# A helical minibinder modelled against Symbiodiniaceae eIF5A

Target, eukaryotic translation initiation factor 5A (eIF5A) from Symbiodiniaceae: MQRNLDNEMDFERTDAGASQTYQQQAGTIKKGSYVMLKGHPCKIMEVTTFSPGKHGHAKAHMVGLDIFTGKKYEETSQTSHNMDVPVVTKTEYPLMNLNADTGAVSLLRDNGELKIDLNLPAAPAGKPTEDDAKLQADILRAFAKDLLITLNVIAACGMEKVISFSATD

Starting minibinder: SRRKRIMRKLRKIYQQLVAPDKTPEEKDELEKAIKDLLKDIQDDPDYKPETVALRSFLEEVQEMMAQ

Predicted structure:
């Protein structure tokens, strides 16, 4: 009798709209891939498979770091069960302008328009890590040298972050 | 390299486009820079989607500035 509201509300996890995740069996997840852990989009750092007891189903213990905050999350699942995997995109953008005071960047899209909705350091859910601060300093230094800069932007679950750059004379 | 020179010109054009309170001389310099870049793109045509889109965008800006 409980299929009505709860089941119909589950359509938010389907492909009927803008899907942010898809499903994959836990046993197929490997180090370096992406998985939703405790509701957070994570990059997997470790996977340990084990069989609890003589008759237990194989389980996978996964450890990952949140793509955006760097926080560690862990989850254990039967290898046969599905896990949510975020759709992760990485895009390169030529850097057209950088406001050194605010960290706001103007990035060139493929269609010639500017993308202006990102700031350095882009750690929206937490304080910048040492790696984030170093990245911002390195980008600012390259920009001050008038180098040609390309920013690498990762996107998942409606969030974006500058994760690396390249620069050339 | 030709690509690096094109990208440097494009970056300068975008920075000039967003600059406020341009003088007539600055507007003339921007129009010339766009014309020169379009010629550079034409002289070294590369079949890439971003190059085609960039040409179309610059042509639209050029037409708007001519009004």

The site lay mainly on the target's strands and adjoining loops. It combined nonpolar side chains (P94, M96, L108, L114, L148) with polar ones (N97, N111, T168) and acidic loop residues (D110, D146, D169). The binder met it through K4, M7, R8, R11, Y14 and Q15 on helix 1, and A53 and F57 on helix 3.

All structures and changes in binding described here were computed, and none was measured. Each variant was made from the working design, the best found up to that point, and compared with it. Binder positions run to 67, so every higher number belongs to the target.

## The face of helix 1

The first variant combined K4→V and Y14→T, both on helix 1, and gave a predicted loss. V4 still packed against target L148 but lost the lysine's packing and hydrogen bond with T168. T14 retained M96 and L114, giving up the tyrosine's contact with L108 and its hydrogen bond to the G112 backbone. Shorter reach at either position may have been responsible, despite added contact between binder R11 and target D146.

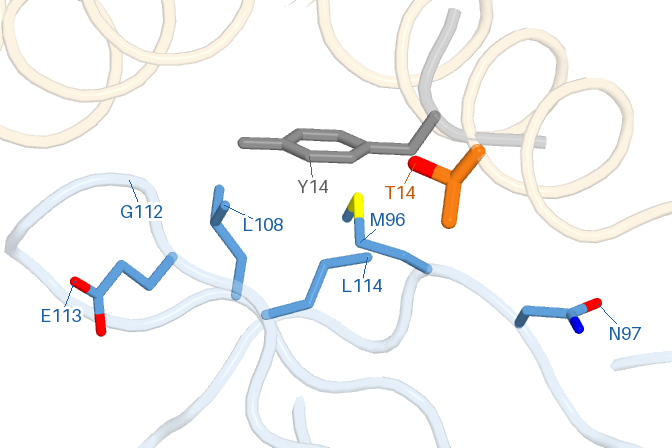
Y14→T near target M96, L108, G112 and L114, with the old side chain in gray, the new one in orange and target residues in blue. Here and below, any dashes link polar atoms that lie close in one sampled model; a bond that most other predictions lack is treated as absent in the text.

R11→K on helix 1, together with M65→L on helix 3, produced a predicted gain. Lysine kept the positive charge and repeated the arginine's contacts: packing on target M96, a salt bridge to D146 and a hydrogen bond to the L147 backbone. Position 65 had no steady target contact in either form. The contacts therefore did not explain the gain, and both edits entered the working design.

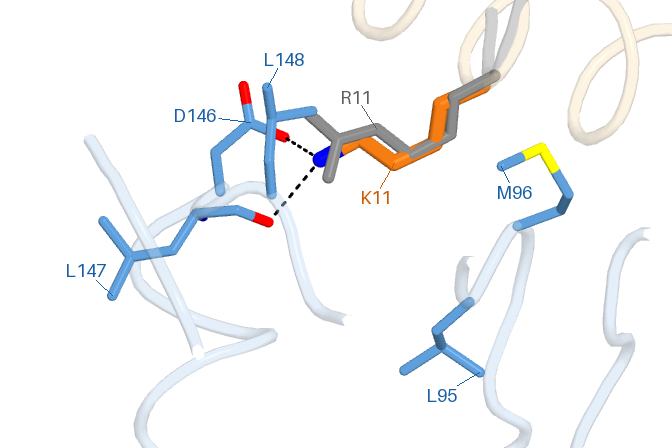
R11→K beside target M96, D146 and L147.

## Helix 3 and the flanks of the site

Predicted binding was essentially unchanged by E25→A on helix 2 with E50→K on helix 3. Position 25 stayed away from the target. Binder E50 had only grazed the like-charged target D110, whereas K50 packed against it and formed a salt bridge. The better charge match brought no net benefit in this pairing, and neither edit was kept.

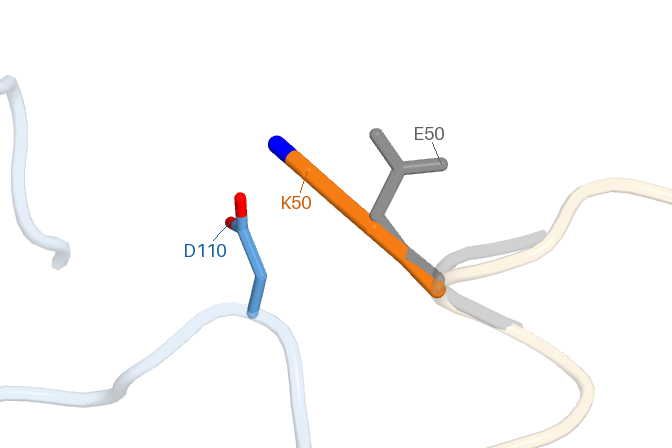
E50→K next to target D110.

Pairing Q15→N on helix 1 with E50→P on helix 3 led to a predicted loss. N15 preserved the glutamine's hydrogen bond to the target M96 backbone and its packing on N97, while P50 remained marginal to D110. Binder L10 gained packing on L108, but K11 lost its hydrogen bond to the L147 backbone. The shorter amide may have shifted helix 1, or proline may have disturbed helix 3. The pair was dropped.

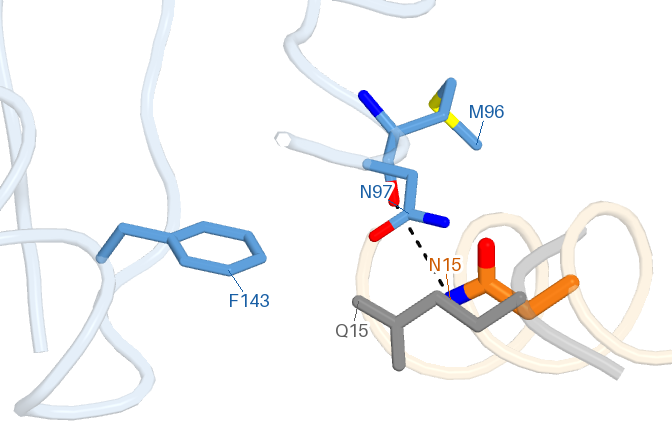
Q15→N near target M96, N97 and F143.

A predicted loss followed K4→E on helix 1 and A53→E on helix 3. E4 retained target L148 but no longer engaged T168, and E53 packed on N111 as alanine had. Both edits added negative charge facing a site that already carried several aspartates, so repulsion was a plausible contributor. Neither was retained.

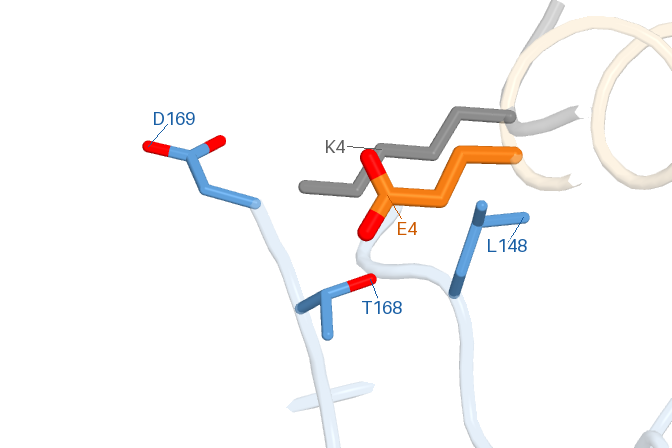
K4→E near target L148, T168 and D169.

The next variant carried E50→K and R55→Y, both on helix 3, and yielded a predicted gain. Position 50 went from brushing target D110 to hydrogen bonding with its backbone and packing on L108, while binder A53 lost contact with N111. Position 55 made no steady target contact before or after. Because E50→K had been neutral alongside E25→A, the gain could not be assigned to lysine alone, and Y55 may have influenced how the helix sat. Both edits were carried forward.

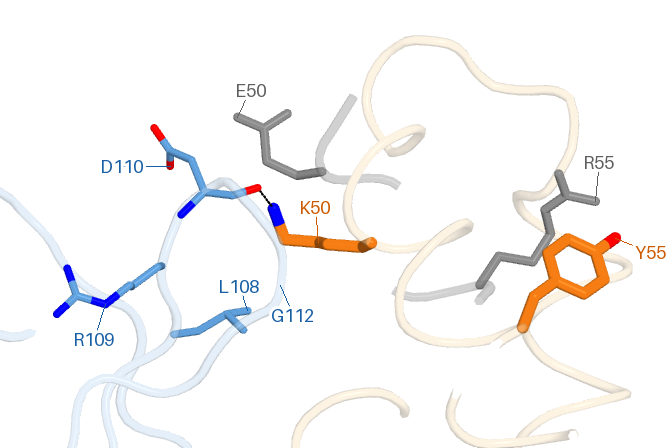
E50→K and R55→Y with target L108, R109, D110 and G112, the old binder laid onto the new pose.

## Helix 1 from position 4 to position 15

K4→Y with L10→A, both on helix 1, made no appreciable difference to predicted binding and was not adopted. Y4 packed on target L148 and T168 without the lysine's hydrogen bond, suggesting that this bond was dispensable. L10 had lightly touched M96 and L108, and the smaller A10 grazed only M96. Binder Y14 exchanged L108 and its G112 hydrogen bond for packing on N97 and S106. On helix 3, K50 left L108 and A53 met D110.

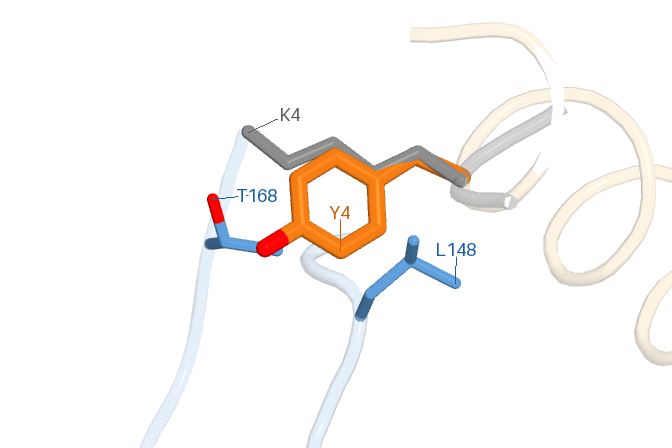
K4→Y beside target L148 and T168.

The helix 1 edits R8→V and K11→W caused a large predicted loss and were discarded. The variant could not be placed on the target with confidence, so its contacts were unknown. In the working design, R8 packed on target L148 and hydrogen bonded to the D169 backbone, while K11 engaged M96, D146 and L147. Replacing both with nonpolar side chains probably removed the charge complementarity with these acidic loops, and tryptophan may also have been too bulky.

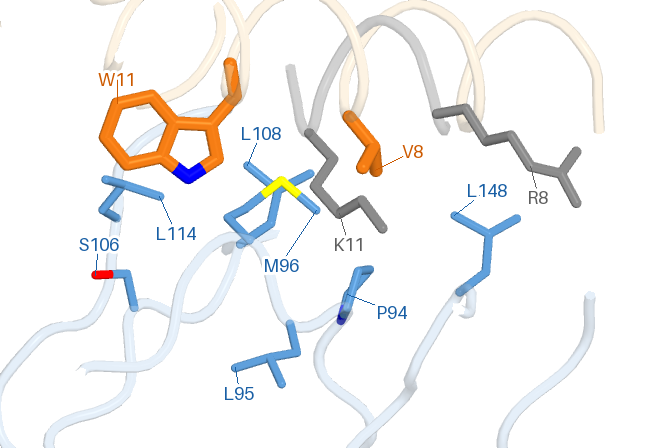
K11→W and R8→V near target P94, M96, L108 and L148, the variant laid onto the earlier design's pose.

For R8→S with Q15→L, again on helix 1, the result was a large predicted loss, and no reliable binding pose emerged. Serine lacked the length and charge with which R8 had reached target L148 and D169. Leucine had no side-chain group to replace the hydrogen bond from Q15 to the M96 backbone. Either deficit could have mattered, and the working design stood.

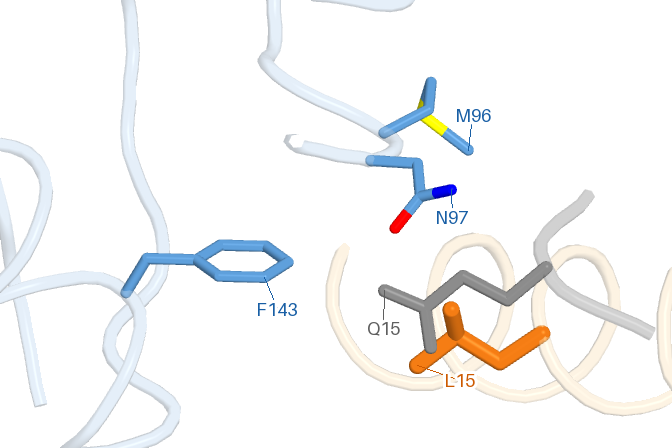
Q15→L near target M96, N97 and F143.

Combining L10→A and K11→R on helix 1 left predicted binding about level, and the pair was not kept. R11 maintained the lysine's contacts with target M96, D146 and L147, adding a hydrogen bond to the D146 backbone. A10 again lost the light touch on L108, and binder Y14, K50 and A53 rearranged as in the earlier A10 variant. That recurrence suggested that the smaller residue at position 10 drove the repacking.

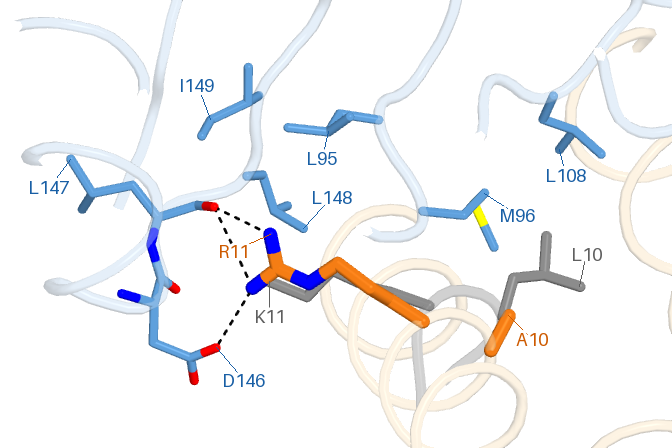
K11→R and L10→A near target M96, L108, D146 and L147.

L10→A with K12→H, also on helix 1, delivered a predicted gain. K12 had made no steady target contact, but H12 packed on target D146 and hydrogen bonded to it. Binder R8 gained a salt bridge to the same aspartate, and M7 gained packing on M96. With A10 only grazing M96, Y14 again moved from L108 and G112 toward N97, and K50 left L108. The other A10 variants had been neutral, which made histidine the likelier contributor, although it was never tested alone. Both edits joined the working design.

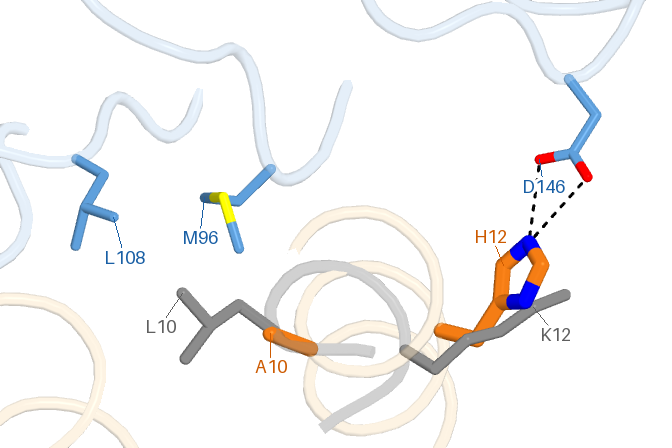
K12→H and L10→A with target M96, L108 and D146.

A large predicted loss resulted from K11→R and Y14→H on helix 1, and both were rejected. R11 extended the lysine's contacts to target F143 and the D146 backbone. H14 kept M96 and L114 but lost the tyrosine's packing on N97 and S106. Binder Q15 lost its hold on M96 and N97, and M7 left M96, although A53 gained L108. Since arginine had been tolerated earlier, the smaller, more polar ring at position 14 was the more likely cause.

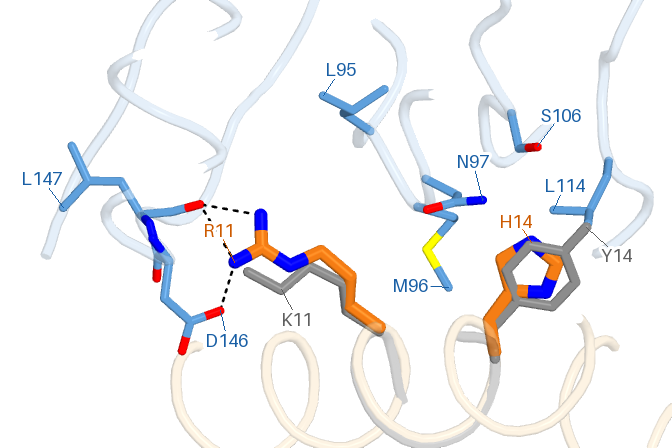
K11→R and Y14→H among target M96, N97, S106, L114, D146 and L147.

## Helix 3 and the preceding loop

Y47→N in the binder's loop and S56→G on helix 3 had no clear effect on predicted binding. Position 47 had no steady target contact with either residue. Glycine removed the serine's faint contact with target N111, and binder M7 lost its packing on M96. Both edited positions appeared peripheral, and the working design was unchanged.

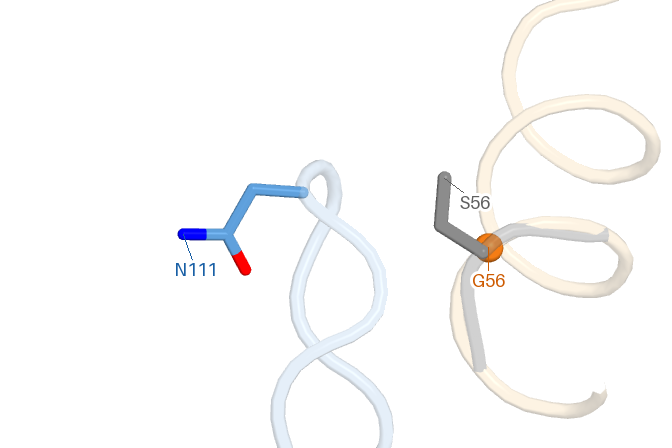
S56→G near target N111.

Introducing V18→K on helix 1 and F57→R on helix 3 brought a large predicted loss. Position 18 merely traded a slight contact with target N97 for one with S106. F57 had packed on M96, L108, G112 and L114, whereas R57 retained only G112. Binder Y14 returned to L108 and G112, but M7 left M96 and H12 left D146. A charged side chain probably could not replace the phenyl ring on this nonpolar patch, and the variant was set aside.

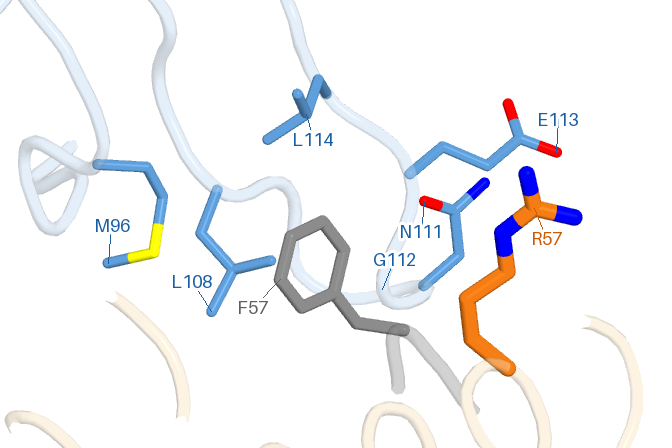
F57→R near target M96, L108, G112 and L114.

## The target's D146 loop and M96 patch

K4→R and K11→R on helix 1 together gave a predicted loss, so both lysines stayed. R4 packed on target L148 and T168 but lacked the lysine's hydrogen bond to T168. R11 preserved the lysine's contacts and again added a bond to the D146 backbone. Elsewhere, binder H12 lost packing on D146 and Y14 lost S106. Charge was conserved, so the bulkier arginines may instead have disturbed the fit of the helix.

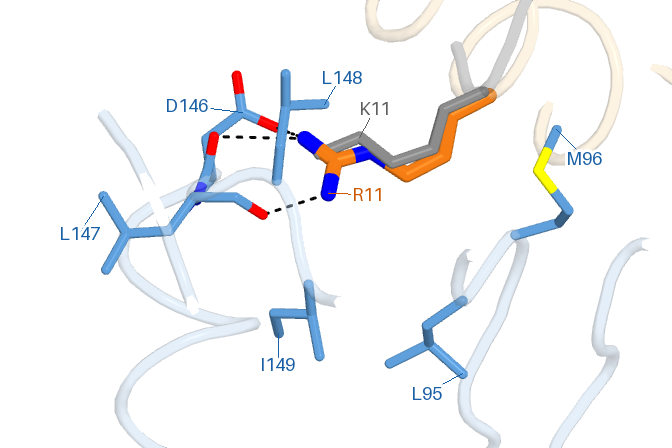
K11→R beside target M96, D146, L147 and L148.

The adjacent helix 1 edits Y14→L and Q15→L incurred a large predicted loss and were not kept. Modelling found no dependable pose. Y14 had spanned target M96, N97, S106 and L114, while Q15 had engaged the M96 backbone and N97. Leucines offered neither a broad ring nor side-chain hydrogen bonds, which plausibly made them a poor match for this partly polar surface.

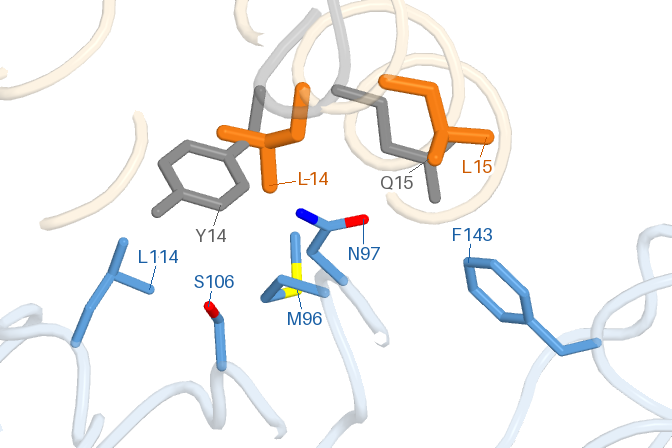
Y14→L and Q15→L near target M96, N97, S106 and L114.

With A10→L and Q15→L on helix 1, the predicted loss was large. L10 packed on target M96, which alanine had only grazed. L15 kept N97 but lost the glutamine's hydrogen bond to the M96 backbone. Binder M7 and K11 both lost M96, K11 gained F143, and H12 stopped packing on D146. Earlier working designs had accommodated L10, and every L15 variant had fared poorly, which pointed toward the missing amide. Neither edit was adopted.

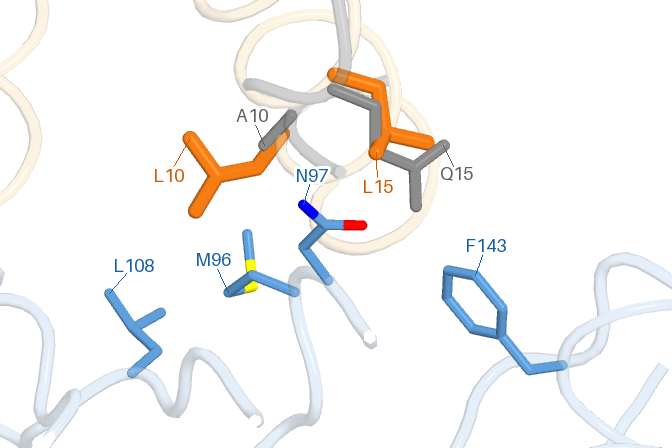
Q15→L and A10→L near target M96, N97, L108 and F143.

Y14→V on helix 1 with F57→Y on helix 3 produced a large predicted loss and was discarded. V14 kept only target M96, losing N97, S106 and L114. Y57 lost the phenylalanine's packing on M96 and L108 and merely brushed G112 and L114, perhaps because its hydroxyl fitted poorly on that nonpolar surface. Binder A53 also left D110. A new hydrogen bond from K11 to the D146 backbone evidently did not compensate.

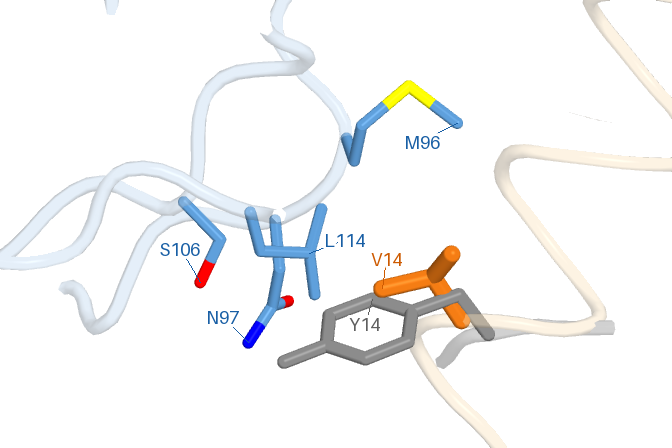
Y14→V near target M96, N97, S106 and L114.

## The resulting interface

The best design was the working design reached with L10→A and K12→H, which also carried R11→K, E50→K, R55→Y and M65→L. It showed a large predicted gain over the start, and its interface was modelled with confidence.

Final sequence: SRRKRIMRKAKHIYQQLVAPDKTPEEKDELEKAIKDLLKDIQDDPDYKPKTVALYSFLEEVQEMLAQ

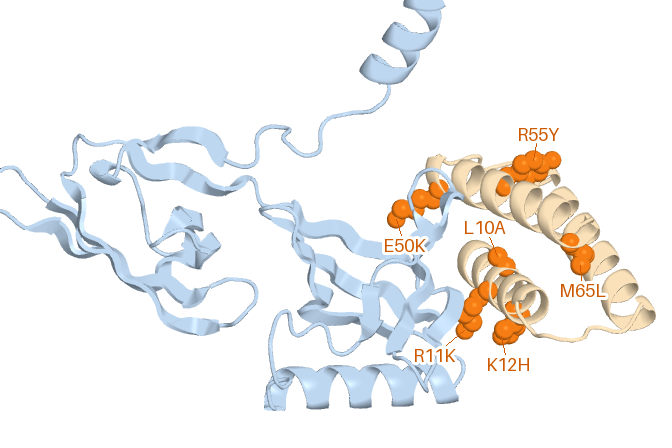
The whole final complex, with the target in pale blue, the binder in pale orange and side chains that differ from the start as orange spheres.

Because edits came in pairs, the preferences at individual positions were inferences. The predictions favored an aromatic center: binder Y14 across target M96, N97, S106 and L114, and binder F57 against M96, L108, G112 and L114. Binder M7 and L54 added nonpolar packing, and Q15 supplied an amide for the target M96 backbone.

Around target D146, the predictions favored basic, hydrogen-bonding side chains: binder R8 and K11, with H12 beside them and a small A10 nearby. Arginine at position 11 was tolerable in some settings but showed no advantage. Position 4 suited lysine against target L148 and T168, although tyrosine was accommodated. K50, Y55 and L65 came with predicted gains but were not among the final interface contacts.

The predictions argued against smaller residues at binder position 14, arginine or tyrosine at 57, and leucine or the shorter asparagine at 15. They also disfavored removing the positive charges at 8 and 11 or adding acidic residues at 4 and 53. Extra hydrogen bonds to the D146 loop did not rescue variants that had lost aromatic packing around M96.